The target is a response regulator from Rhizobiaceae: MYSRTVLVVDDEPLIRMLLMEALEDEGFHVLEASNVLEAVVVFGTHDIDALVTDVDMPGPLNGFDLVDLVAKQGRRIAIVVTSGRHLGGDRVLPSSSKFLPKPYLISEVVEALAEVVPIETSLAS

The starting binder is a nanobody, numbered sequentially along its chain: DVQLVESGGGLVQPGGSLRLSCAASGFIDHLQAEGWFRQAPGKEREFIGGINRRRGRKYYAVSVKGRFTISRDNSKNTLYLQMNSLRPEDTAVYYCAAMDKTIIQPKDSSYYWGQGTLVTVSS

All structures and binding outcomes here are computational estimates, and none has been measured.

## Y59M, T102D and K107R

The first mutant combines Y59M in CDR2 with T102D and K107R in CDR3, and predicted affinity rises. M59 keeps the tyrosine's contact with target M17 and also reaches target P13. Where T102 only grazed the target, D102 forms a main-chain hydrogen bond with target I106. Residue 107 has no steady partner before or after. No replacement can be credited alone, and all three pass into the current lead.

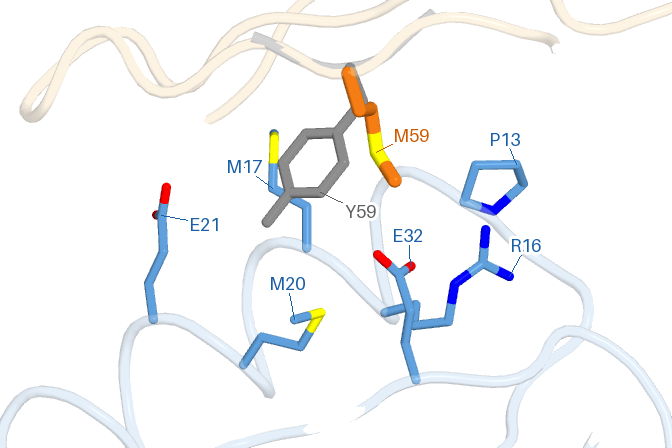
Y59M near target P13 and M17, with the old side chain gray, the new one orange and target residues blue. Only one of the repeated predictions is pictured each time, with dashes for its possible hydrogen bonds; the description keeps to bonds found in a majority of the models.

## M59I

With M59I, predicted affinity is essentially unchanged. Isoleucine lies against target P13 and M17 just as methionine does, suggesting that this nonpolar patch accepts either shape. M59 stays.

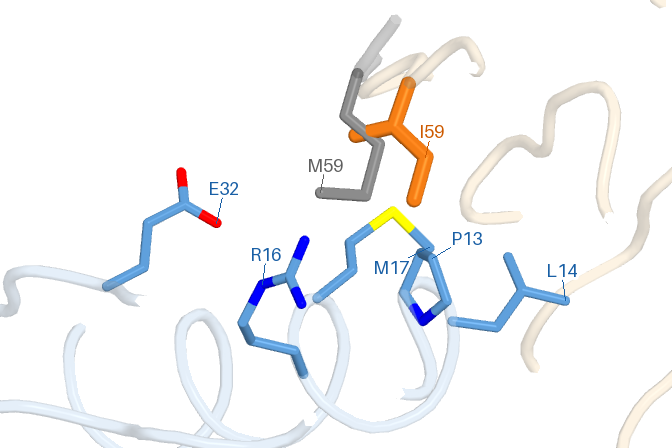
M59I beside target P13 and M17.

## D102Y

D102Y makes a better predicted binder and is carried forward. The hydrogen bond to target I106 persists, as it uses only backbone atoms. The new contacts lie in other loops, where binder Q32 hydrogen-bonds to target E21 and binder R54 forms a salt bridge with it. Removing a negative charge may suit this acidic target, but the local contacts do not explain the gain.

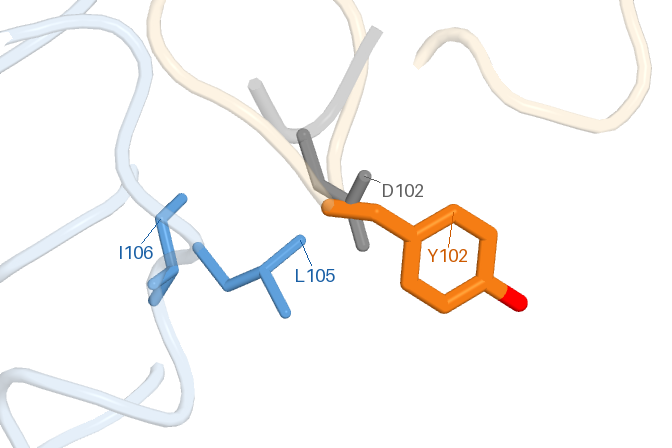
D102Y beside target L105 and I106.

## R54H

The CDR2 replacement R54H leaves predicted affinity about level. Histidine still touches target E21 but lacks the arginine's salt bridges to E21 and D25. The links from binder Q32 to target E21 and from binder R55 to target E24 also lapse. Neighboring arginines may supply enough positive charge to compensate. The current lead keeps R54.

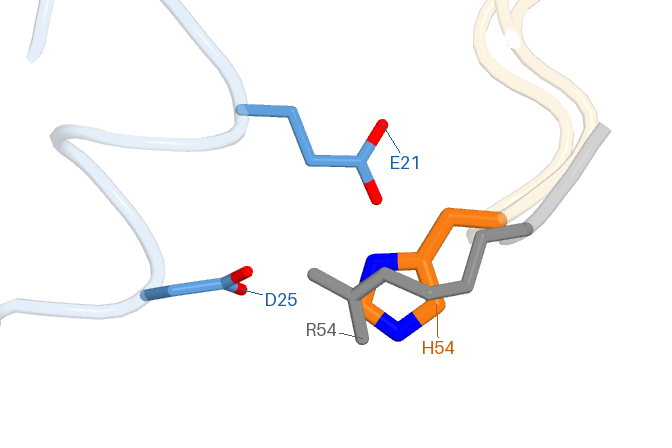
R54H with target E21 and D25.

## I51W

I51W, also in CDR2, gives a poorer predicted binder. Either side chain only brushes target M17, but the contacts around target E21 are reshuffled. Binder Q32 loses its hydrogen bond and R54 and R55 their salt bridges there, while N52, R57 and the R55 backbone gain contacts. The bulky indole probably acts indirectly, by disturbing the loop. I51 is retained.

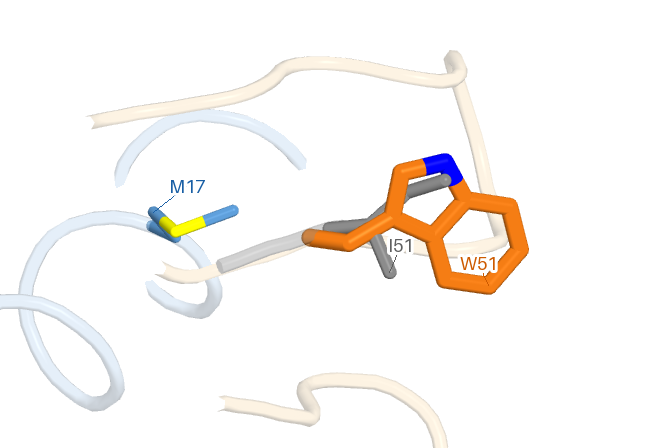
I51W near target M17.

## R55S

After R55S, predicted affinity holds steady. The arginine's salt bridges to target E21, E24 and D25 give way to a serine hydrogen bond with E21. Surface ion pairs compete with water and often yield little net energy, which may be why these are dispensable. The current lead is unchanged.

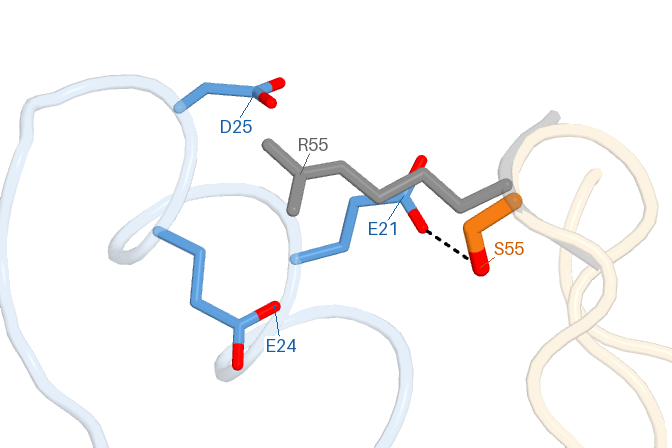
R55S with target E21, E24 and D25.

## G35P, R55E and I104L

This mutant carries G35P in CDR1, R55E in CDR2 and I104L in CDR3, and predicted affinity falls sharply. Binder I104 nestles among target I15, K102, Y104 and I106 and pairs its backbone with Y104, whereas leucine merely skims K102 and P103. E55 trades salt bridges for a negative charge close to target D25. P35 makes closer contact with target L14, while binder Q32, N52 and R54 lose contacts.

Lost CDR3 packing and charge repulsion are both plausible causes, and proline may strain the backbone, but their effects cannot be separated. None of the replacements is kept.

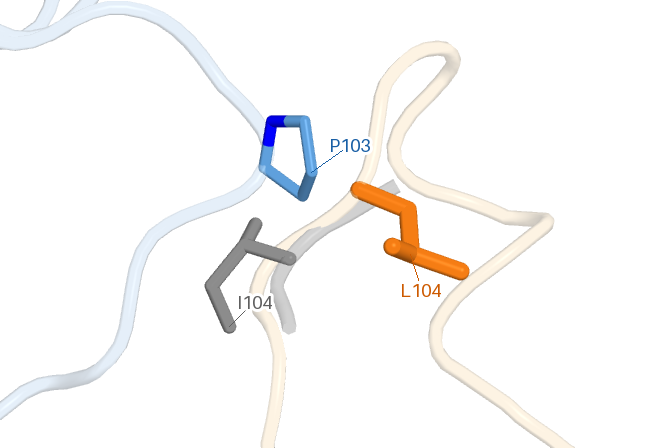
I104L near target P103, with the old binder laid onto the new pose.

## G35L, R54N and R57M

Together, G35L, R54N and R57M yield a far poorer predicted binder. In the current lead, G35 lies at the fringe of target L14, R54 pairs with target E21 and D25, and R57 touches target M20 and pairs with E24. The mutant cannot be placed reliably on the target, so its contacts are unknown. Crowding at position 35 or the combined loss of positive charges could be responsible. The mutant is set aside.

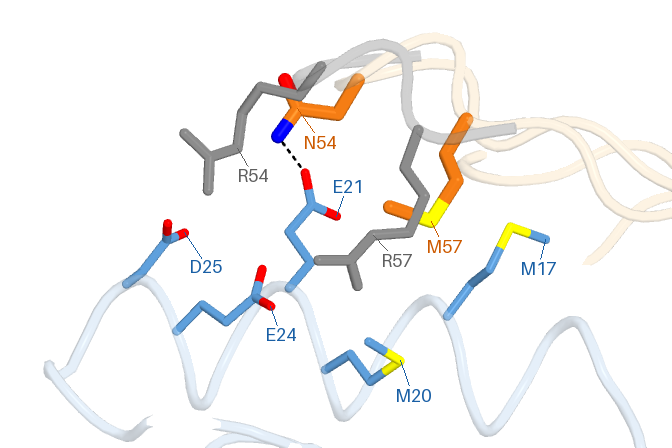
R57M and R54N with target M20, E21, E24 and D25.

## A33D, E34L and Y111F

When A33D and E34L in CDR1 join Y111F in CDR3, predicted affinity decreases. D33 keeps the alanine's contacts with target L14 and L18, reaches M17 and hydrogen-bonds to the L18 backbone. However, it puts a carboxylate on a nonpolar patch close to target E21, which loses its polar bonds to binder N52 and R54.

F111 still meets target L14 but lacks the hydroxyl that bonded to target E12, and residue 34 remains peripheral. Either the new charge or the missing hydroxyl could contribute, and none of the three is carried forward.

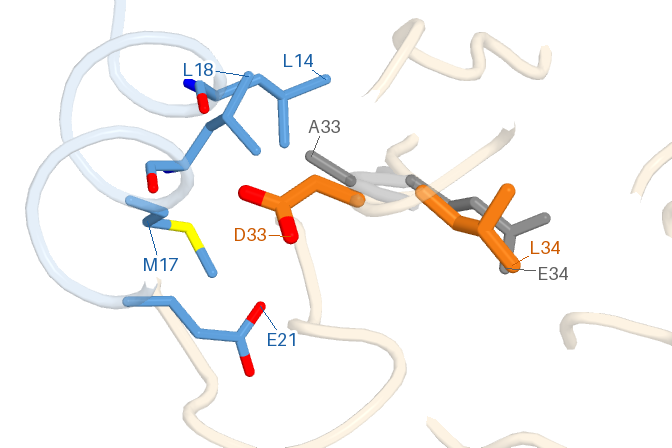
A33D and E34L near target L14, M17, L18 and E21.

## R107S

R107S makes no appreciable difference to predicted affinity. In this model the arginine only just reaches target E12, and serine finds no lasting partner, so little appears to be lost. R107 remains.

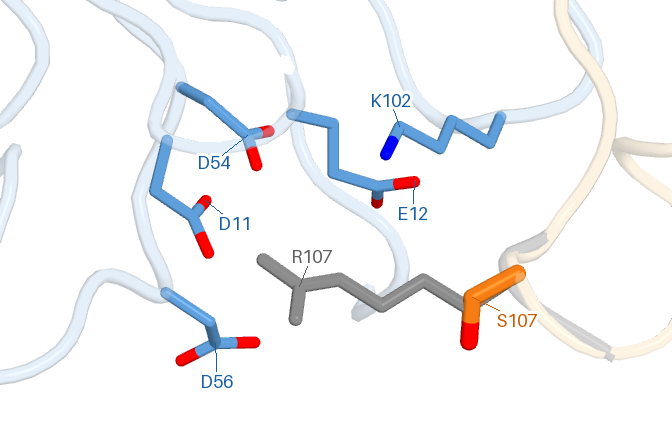
R107S with target D11, E12, D54, D56 and K102.

## A33W

With A33W, predicted affinity decreases steeply. Tryptophan touches target M17 as well as L14 and L18, but binder N52 loses M17 and binder R54 loses target E21. The large ring seems to crowd CDR2 at a site where a methyl group fits. The current lead retains alanine.

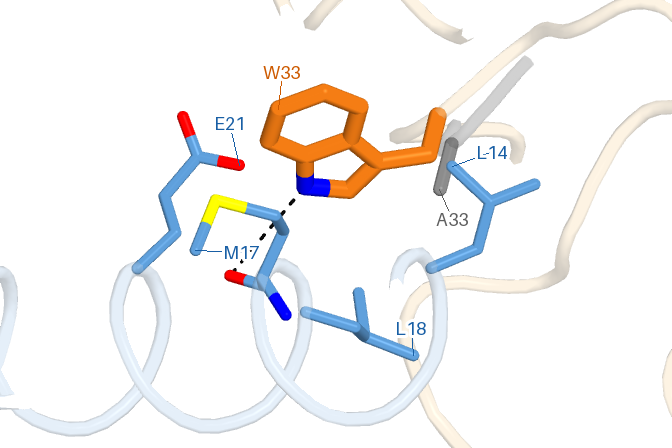
A33W against target L14, M17, L18 and E21.

## S110L

The CDR3 replacement S110L increases predicted affinity. Serine has no consistent contact, whereas leucine rests against target E12 and I15, extending the nonpolar surface that the loop covers. That packing apparently outweighs the loss of the bonds from binder Q32 and R55 to target E21. This mutant becomes the current lead.

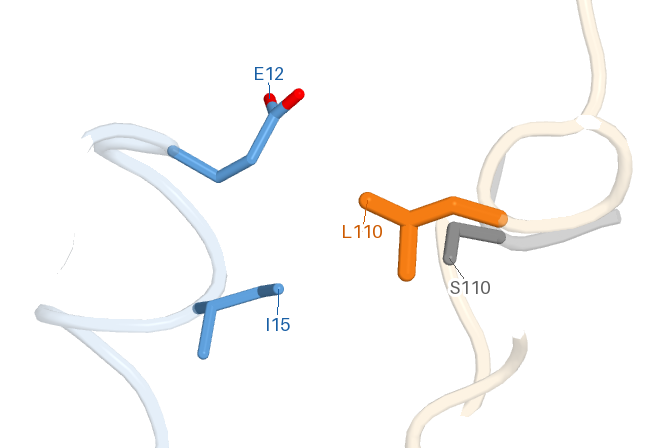
S110L beside target E12 and I15.

## Y111L

The Y111L mutant is a much poorer predicted binder. Tyrosine lies against target E12 and L14 and hydrogen-bonds to E12, while leucine holds neither. Contacts also vanish farther away, between binder N52 and target M17, binder Y102 and target I106, and binder P106 and target P103. Y111 may therefore help seat the whole binder, and it stays.

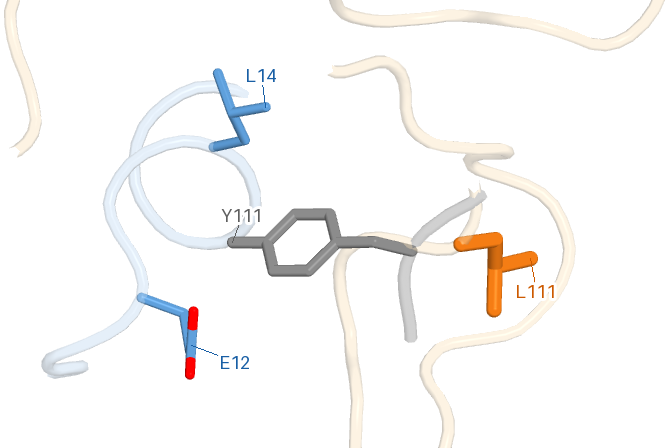
Y111L near target E12 and L14.

## R107N

With R107N, predicted affinity falls. In the current lead, which now contains L110, R107 is modelled in salt bridges with target D11, E12 and D54 and a hydrogen bond to the target D56 backbone. The shorter, neutral asparagine offers only a hydrogen bond to target K102. R107S was tolerated when the arginine was scarcely engaged, so its value probably depends on the surrounding loop, although the two replacements also differ. R107 is kept.

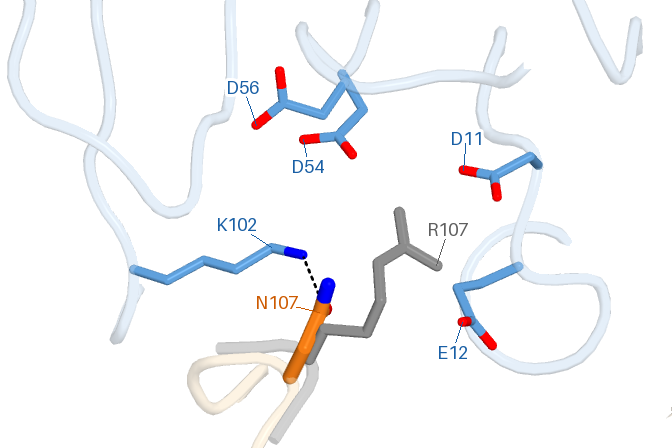
R107N with target D11, E12, D54, D56 and K102.

## Y111H

Y111H brings a large decrease in predicted affinity. Although aromatic and able to hydrogen-bond, histidine keeps none of the tyrosine's contacts, and binder L110 also loses target E12 and I15. New contacts from binder Q32 to target E21 and from binder F37 to target L14 do not compensate. The smaller ring may lack the necessary reach, and tyrosine is retained.

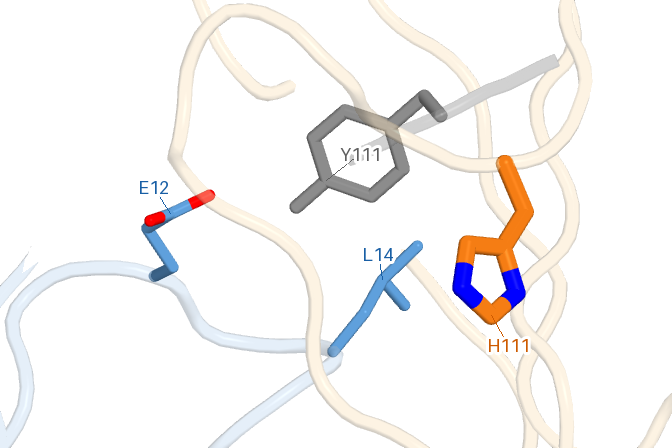
Y111H near target E12 and L14.

## What the target favors

The best design of the series carries Y59M, T102Y, K107R and S110L, and is a far better predicted binder than the starting nanobody.

Its sequence is: DVQLVESGGGLVQPGGSLRLSCAASGFIDHLQAEGWFRQAPGKEREFIGGINRRRGRKMYAVSVKGRFTISRDNSKNTLYLQMNSLRPEDTAVYYCAAMDKYIIQPRDSLYYWGQGTLVTVSS

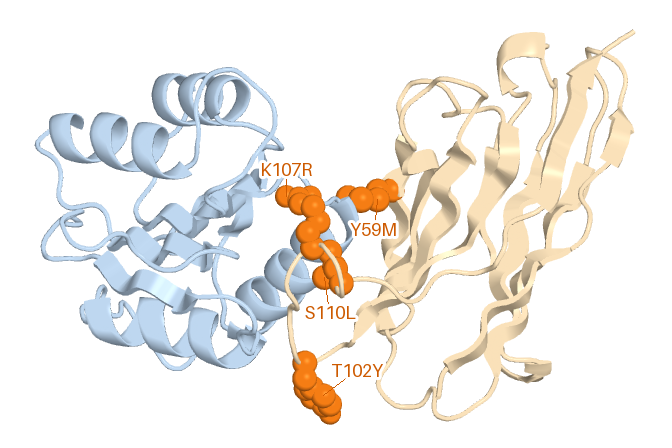
The final complex, with the target pale blue, the binder pale orange and the side chains that differ from the start as orange spheres.

The predictions favor nonpolar cover for the target helix bearing P13, L14, I15, M17 and L18, supplied here by binder A33, F47, M59, M99, I104 and L110. Position 59 accepts methionine or isoleucine, position 110 does better with leucine than serine, and position 33 favors a small side chain. In CDR3, Y102 and I104 pair their backbones with target I106 and Y104. The clearest preference is for tyrosine at 111, whose ring and hydroxyl engage target L14 and E12.

Around this core, the predictions favor positive charge facing the target's acidic patches: R107 toward D11, E12 and D54, and the CDR2 arginines toward E21, E24 and D25, although R54 or R55 can individually give way to histidine or serine, respectively. They disfavor tryptophan at binder position 33 or 51, and leucine or histidine at 111. With less certainty, because the evidence comes from combined replacements, they also argue against acidic residues at 33 or 55 and against disturbing G35 or I104.